# Fitting a nanobody to a bacterial PqqD family protein

A strand tyrosine stands out on this bacterial PqqD family protein, cradled by the starting nanobody's framework and CDR3. Nearby lie an acidic loop and a helix mixing acidic and hydrophobic side chains. Every structure and binding outcome here is computed, not measured.

Target: MKAQEAVVFTDLDDGSAVLLHLDNKFYYSLNESGSFMWQLIEKNDGAMSKEKLVEALCEQFDVSPDQAQSDVSEFIEDLTREGLISVKSDS

Starting nanobody: QVQLQESGGGLVQAGGSLRLSCAASGRIDDNFAMGWFRQAPGKEREFVAAIRWSGDSTNYADSVKGRFTISRDNAKNTVYLQMNSLKPEDTAVYYCAALEFRSSSLGKAYWGQGTQVTVSS

This is the structural model for those sequences.
């Protein structure tokens, strides 16, 4: 999955962040886990997967694997719906 | 649902000061931050400043640090941006935003209509 070029990330320095979608002008808030996952997606330039996000989330936060998988799936669905990322699969 | 009303924009000479206000209607609680973004003609909208409602934590863009101060008045549900030592490059439409942080990793923000700030040399 790859972060869209028209999206600007702003760190708020308290663990949270803001995304601005330059094309539609919507702002999105990222809580601490959302900011962490977004930065991994952006840093890895299309190489990040759901499985890797689940592993990273479990390592960084106090969450069970089942909770992490649910949170990651919800996050990716939300990002895709809002046009903030692109996902390679069409199936 | 949060609605935002900006005020205080206008024309000011370089080196001058201006204070922006943003009043929120609706519920603002500890799960929010409020802040300001700006967009100059022909440029992308950029972050200016934000303040957390819970702890008065503030953040500023590097281009405005030391010149701008964000503050809040909880009783009035209002955030302020004090802009000092204004420069022509500060000319932009300034947008207030309310940023709601919930258990979901991605939340939506609310924004106002914008207020014009023009700094002449």
């Amino acid at each position: 999955m790859k972060a869209q070029e028209a999206v600007v990330f702003t760190d708020l320095d308290d663990g949270s962040a803001v995304l601005l979608h330059l094309d539609n002008k919507f702002y999105y808030s990222l809580n601490e886990s959302g900011s962490f996952m977004w930065q991994l997606i952006e840093k890895n330039d299309g190489a990040m997967s759901k499985e890797k996000l689940v592993e990273a989330l479990c390592e960084q936060f106090d969450v069970s694997p089942d909770q992490a998988q649910s949170d990651v799936s919800e996050f990716i669905e939300d990002l895709t719906r809002e046009g903030l990322i692109s996902v390679k699969s069409d199936s | 649902q949060v609605q935002l009303q900006e005020s205080g924009g206008g024309l000011v000479q370089a080196g001058g000061s201006l204070r922006l206000s943003c009043a929120a209607s609706g519920r603002i609680d500890d799960n929010f931050a409020m802040g300001w973004f700006r967009q100059a003609p022909g440029k992308e909208r950029e972050f200016v400043a934000a303040i957390r409602w819970s702890g008065d934590s503030t953040n500023y863009a590097d281009s405005v640090k030391g010149r701008f101060t964000i503050s809040r008045d909880n009783a009035k549900n209002t955030v302020y941006l004090q802009m000092n030592s204004l420069k022509p490059e500060d000319t932009a439409v300034y947008y207030c935003a309310a940023l709601e942080f919930r258990s979901s990793s991605l939340g939506k923000a609310y924004w106002g209509q914008g207020t014009q700030v023009t700094v002449s040399s």

Numbering is sequential along each chain, not an antibody scheme. Mutations are always in the binder, and each design is compared with the working design, the best so far.

## CDR3 along the strand and helices

The p.Lys108Ser/p.Ala109Val variant's predicted grip on the target is tighter than before. Binder Lys108 only grazes the surface, whereas serine makes a backbone hydrogen bond to target Ser29. Val109 gives up alanine's backbone bond to target Tyr27 but extends its packing to Tyr28 and Ser29. Either could help, and both are carried forward.

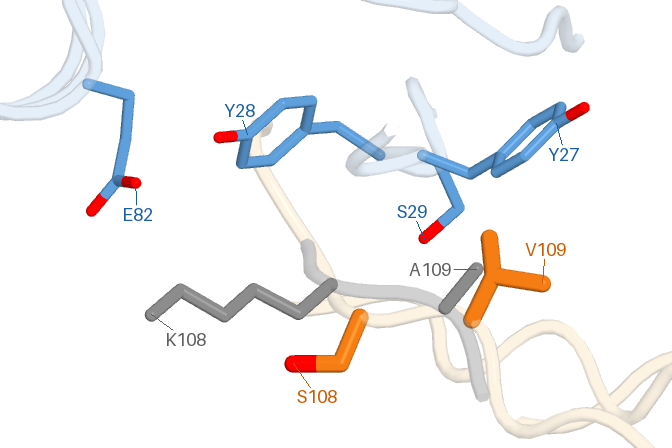
Positions 108 and 109 (p.Lys108Ser/p.Ala109Val) beside target Tyr27, Tyr28, Ser29 and Glu82, with old side chains gray, new ones orange and target residues blue. In every panel, a dashed line is a polar contact in that particular model; some don't hold up in repeat predictions, and the text doesn't count them.

With p.Met34Leu/p.Ser105Gly, predicted engagement likely intensifies. Binder position 34, in CDR1, has no steady contact either way. Ser105 only brushes target Phe75, while glycine pairs its backbone with target Asn31, and binder Arg102 gains salt bridges to target Glu74 and Asp78. Glycine may let the loop settle closer, though its effect isn't isolated. This becomes the working design.

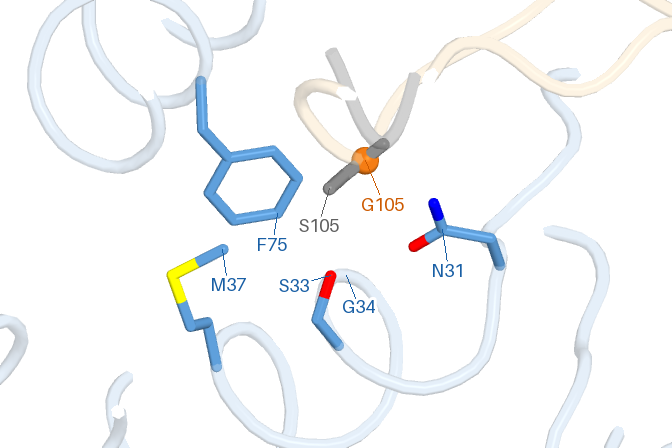
The p.Ser105Gly site with target Asn31, Ser33, Gly34, Met37 and Phe75.

The p.Arg102Thr/p.Ser108Thr variant shows reduced predicted binding. Both positions keep their backbone bonds, but neutral Thr102 cannot replace arginine's salt bridges to target Glu74 and Asp78, the likeliest cost.

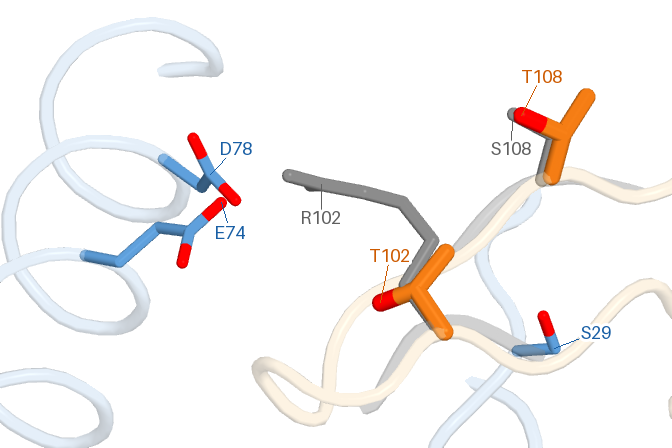
Mutations p.Arg102Thr/p.Ser108Thr near target Ser29, Glu74 and Asp78.

Consider p.Ser103Pro/p.Gly107Leu. Predicted affinity is sharply lowered, and no reliable complex emerges. Binder Ser103 has little contact to lose, but Gly107 pairs its backbone with target Ser29. Leucine may crowd that pairing, or proline may distort the loop.

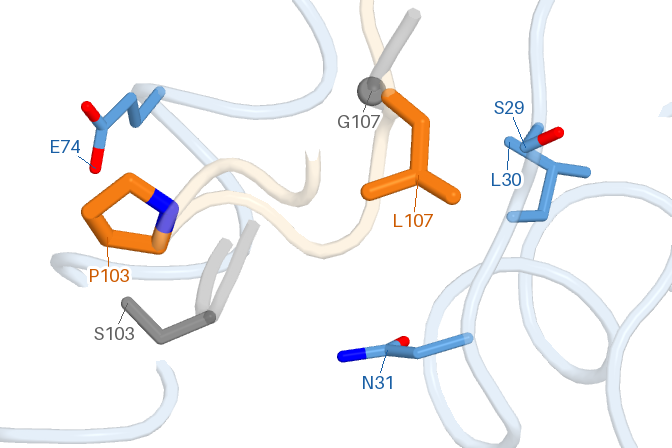
Mutations p.Ser103Pro/p.Gly107Leu with target Ser29, Leu30, Asn31 and Glu74.

Next, p.Gly105Asp/p.Ser108Tyr greatly impairs modelled binding. The backbone bonds from these positions to target Asn31 and Ser29 disappear, along with binder Arg102's salt bridges, and the new residues make only glancing contact. Aspartate plausibly suffers beside an already acidic helix.

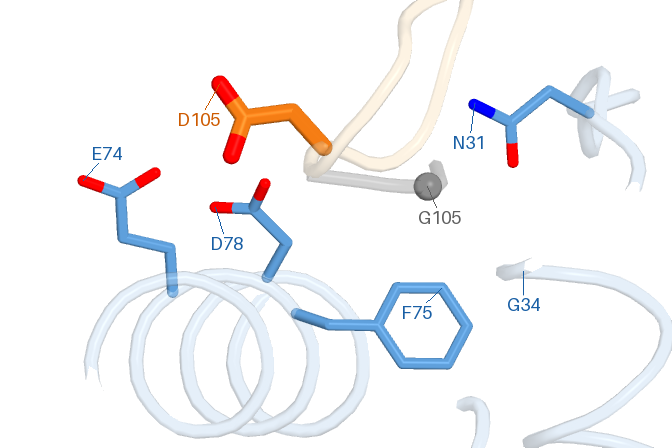
The p.Gly105Asp site with target Asn31, Gly34, Glu74, Phe75 and Asp78.

The p.Ser104Tyr/p.Gly107His variant's predicted grip is far looser. Binder Ser104 normally rests against target Glu74, and Gly107 against the strand. With rings at both positions, the model finds no convincing placement, perhaps for lack of room.

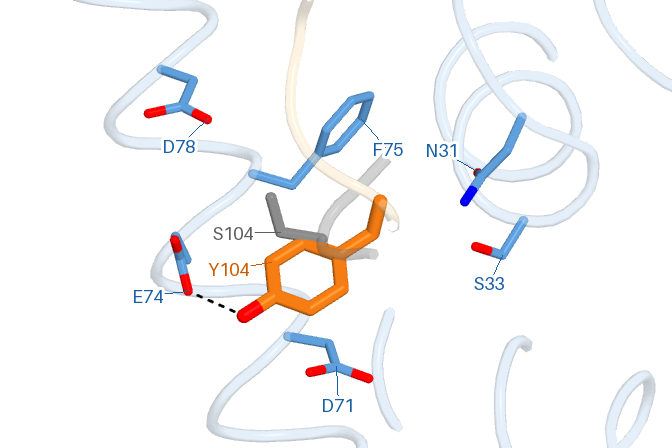
The p.Ser104Tyr site with target Asn31, Ser33, Asp71, Glu74, Phe75 and Asp78.

With p.Arg102His/p.Gly107Val, predicted engagement likely fades drastically, leaving no trustworthy pose. Histidine lacks arginine's reach and dependable charge for target Glu74 and Asp78, while branched valine may obstruct the backbone pairing with target Ser29.

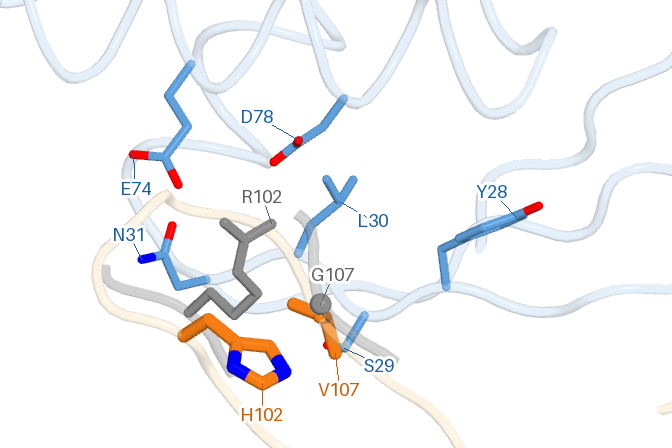
Mutations p.Arg102His/p.Gly107Val laid onto the working design's pose, near target Tyr28, Ser29, Asn31, Glu74 and Asp78.

The p.Gly105Val variant shows greatly reduced predicted binding. This single change removes the backbone bond to target Asn31, plus binder Arg102's salt bridges and Leu99's contact with target Ser29. A new bond from binder Ser104 to target Glu74 doesn't compensate. Valine apparently displaces the surrounding loop.

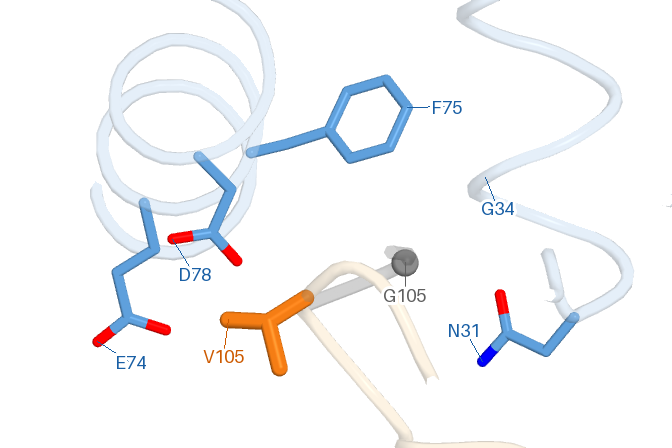
The p.Gly105Val site with target Asn31, Gly34, Glu74, Phe75 and Asp78.

## The hydrophobic pocket and neighboring loops

Consider p.Arg52Ser/p.Leu106Gln. Predicted affinity is steeply lowered, with no dependable docking. Binder Arg52, in CDR2, forms a salt bridge with target Asp14, and Leu106 nestles among target Tyr28, Phe75, Asp78, Leu79 and Leu84. Serine removes the charge and glutamine brings a polar group to a largely oily pocket, so either could be responsible.

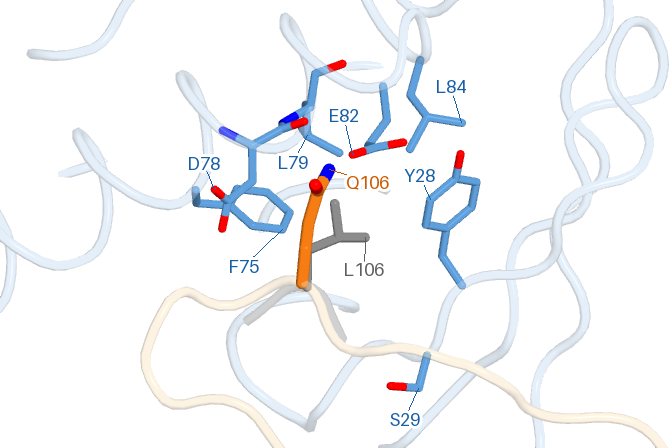
Mutation p.Leu106Gln laid onto the working design's pose, among target Tyr28, Phe75, Asp78, Leu79 and Leu84.

The pair p.Arg102Lys/p.Gly105Ser severely impairs modelled binding. Ser105 keeps the backbone bond to target Asn31 and adds contacts with target Ser33 and Phe75. Lys102, however, loses arginine's salt bridges and merely skims Asn31, suggesting that positive charge alone is not enough.

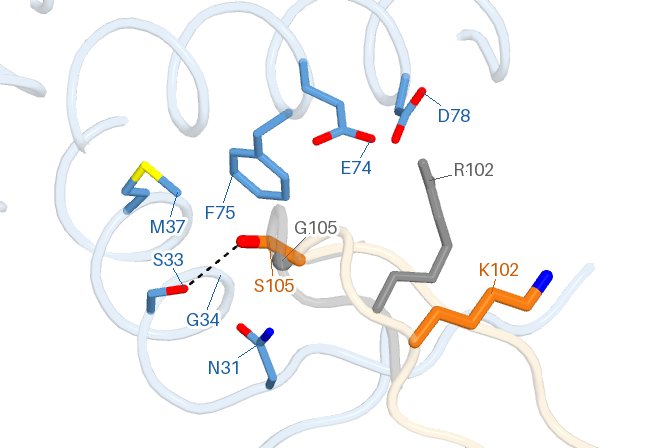
Mutations p.Arg102Lys/p.Gly105Ser with target Asn31, Ser33, Glu74, Phe75 and Asp78.

The p.Phe101Asn variant's predicted grip is much looser. The binder's ring spreads across target Ser16, Ser29, Leu30 and Asn31, whereas asparagine reaches only Asn31. Its new hydrogen bond seems poor payment for that broad packing, and binder Leu99 and Ser108 also lose hold of target Ser29.

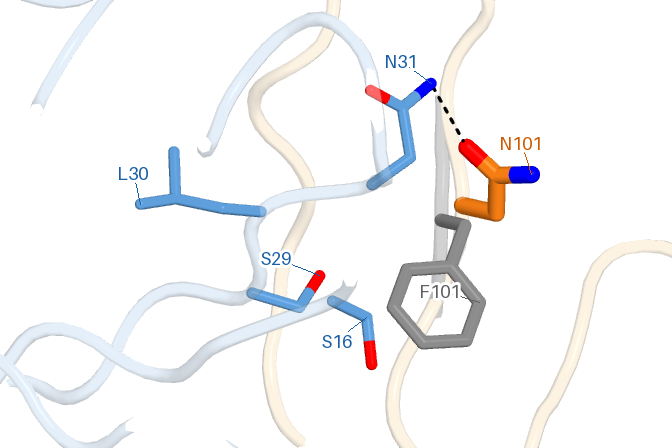
The p.Phe101Asn site with target Ser16, Ser29, Leu30 and Asn31.

## The acidic helix and the strand beside it

With p.Ala33Ser/p.Ser103Arg, predicted engagement likely intensifies. Binder position 33, in CDR1, makes no lasting contact before or after. Where Ser103 hardly touches, arginine forms a salt bridge with target Asp71, a hydrogen bond to Gln67 and a backbone bond to Asn31. These probably outweigh binder Arg102's lost bridge to target Asp78. Both mutations join the working design.

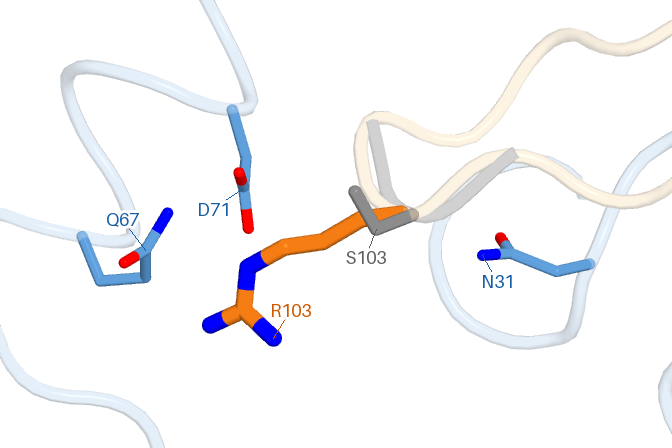
The p.Ser103Arg site with target Asn31, Gln67 and Asp71.

The p.Phe101Leu/p.Val109Ala variant shows much weaker predicted binding. Leu101 retains only target Asn31 from the ring's footprint, and Ala109 no longer reaches target Ser29. Both shrink the packing, and hydrophobicity alone seems insufficient at 101.

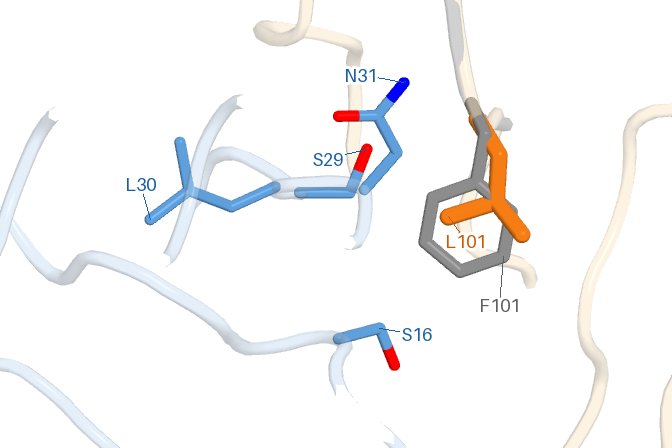
The p.Phe101Leu site with target Ser16, Ser29, Leu30 and Asn31.

Consider p.Leu99Asp/p.Gly107Leu. Predicted affinity is lowered drastically, and no credible pose remains. Binder Leu99 lies against target Val18 and Ser29, an awkward place to bury a charge. Leucine at 107 may again disrupt the backbone pairing with Ser29.

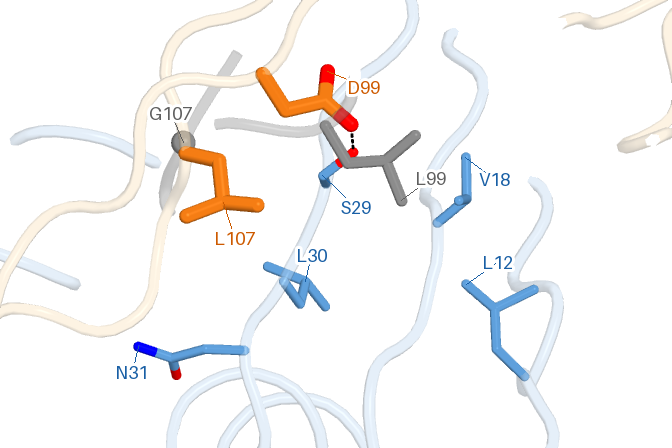
Mutations p.Leu99Asp/p.Gly107Leu with target Leu12, Val18, Ser29, Leu30 and Asn31.

## CDR2 and the tip of CDR3

On its own, p.Asn59Thr improves modelled binding. In CDR2, asparagine just leans on target Asp14. Threonine keeps that contact, packs against target Leu12 and hydrogen-bonds to its backbone, a fit that plausibly uses both methyl and hydroxyl. Binder Arg102 also regains its bridge to target Asp78. The mutation is kept.

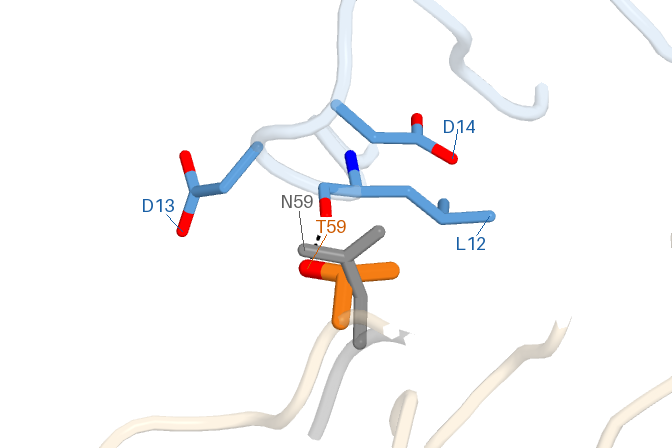
The p.Asn59Thr site with target Leu12, Asp13 and Asp14.

The p.Ser104Pro/p.Gly105Leu variant's predicted grip is far looser. Pro104 trades contact with target Glu74 for a backbone bond to Asn31, and Leu105 packs widely against target Ser33, Gly34, Met37, Asp71 and Phe75. Yet binder positions 102 and 105 lose their backbone bonds to Asn31, and Arg102 its salt bridges. Extra packing apparently cannot replace that network.

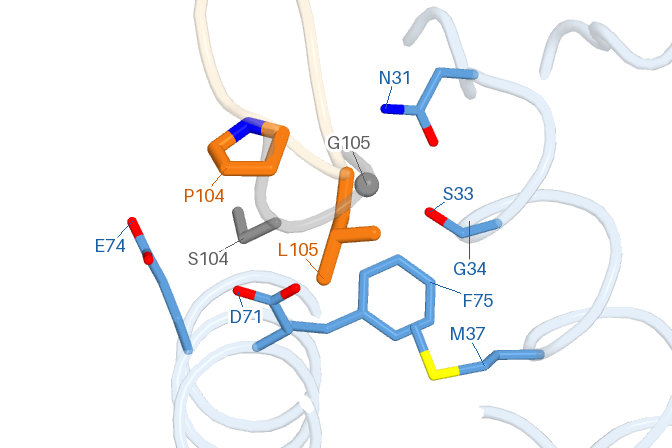
Mutations p.Ser104Pro/p.Gly105Leu with target Asn31, Ser33, Gly34, Met37, Asp71, Glu74 and Phe75.

With p.Arg52Lys/p.Ser104Gln, predicted engagement likely fades. Lys52 still bonds to target Asp14's backbone but loses the salt bridge. Gln104 keeps serine's contact with target Glu74 and adds a hydrogen bond to Asp71, while binder Gly105 releases target Asn31 and Leu106 slips off Phe75. The cost could come from either site.

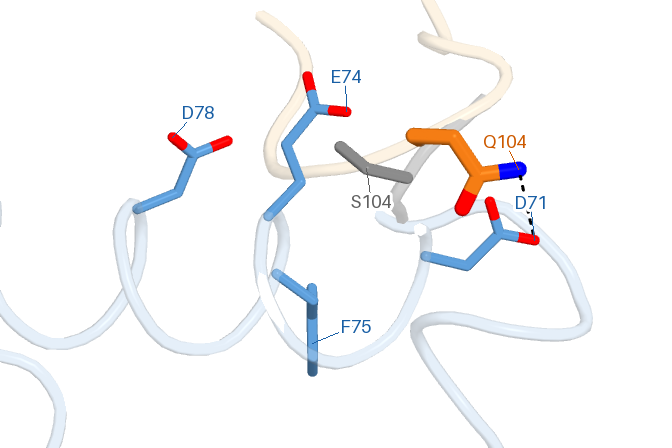
The p.Ser104Gln site with target Asp71, Glu74, Phe75 and Asp78.

## What this surface asks of a binder

The best design carries p.Ala33Ser/p.Met34Leu/p.Asn59Thr/p.Ser103Arg/p.Ser105Gly/p.Lys108Ser/p.Ala109Val and is predicted to bind far better than the start, with a confidently modelled interface.

Final nanobody: QVQLQESGGGLVQAGGSLRLSCAASGRIDDNFSLGWFRQAPGKEREFVAAIRWSGDSTTYADSVKGRFTISRDNAKNTVYLQMNSLKPEDTAVYYCAALEFRRSGLGSVYWGQGTQVTVSS

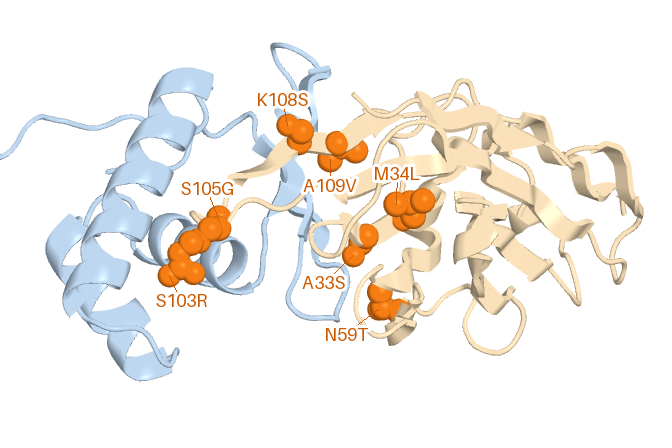
The final complex, with target pale blue, binder pale orange and side chains that differ from the start as orange spheres.

The predictions favor a CDR3 whose backbone hugs target Ser29 and Asn31, with binder glycines at 105 and 107 and small serines at 104 and 108. Around it they favor hydrophobic packing: binder Leu99 on target Val18, an aromatic ring at 101, Leu106 in the pocket by target Phe75, and Val109 against target Tyr27 and Tyr28.

For the target's acidic patches, they favor binder arginines at 102 (facing Glu74 and Asp78), 103 (Asp71) and 52 (Asp14), plus threonine at 59 against target Leu12. Only the preferences at 59, 101 and 105 have support from single mutations; the rest lean on pairs and contacts.

The models argue against bulk at binder positions 105 and 107, polar replacements at 99, 101 and 106, lysine as a stand-in for arginine at 52 or 102, and added contacts that cost the loop its backbone hydrogen bonds.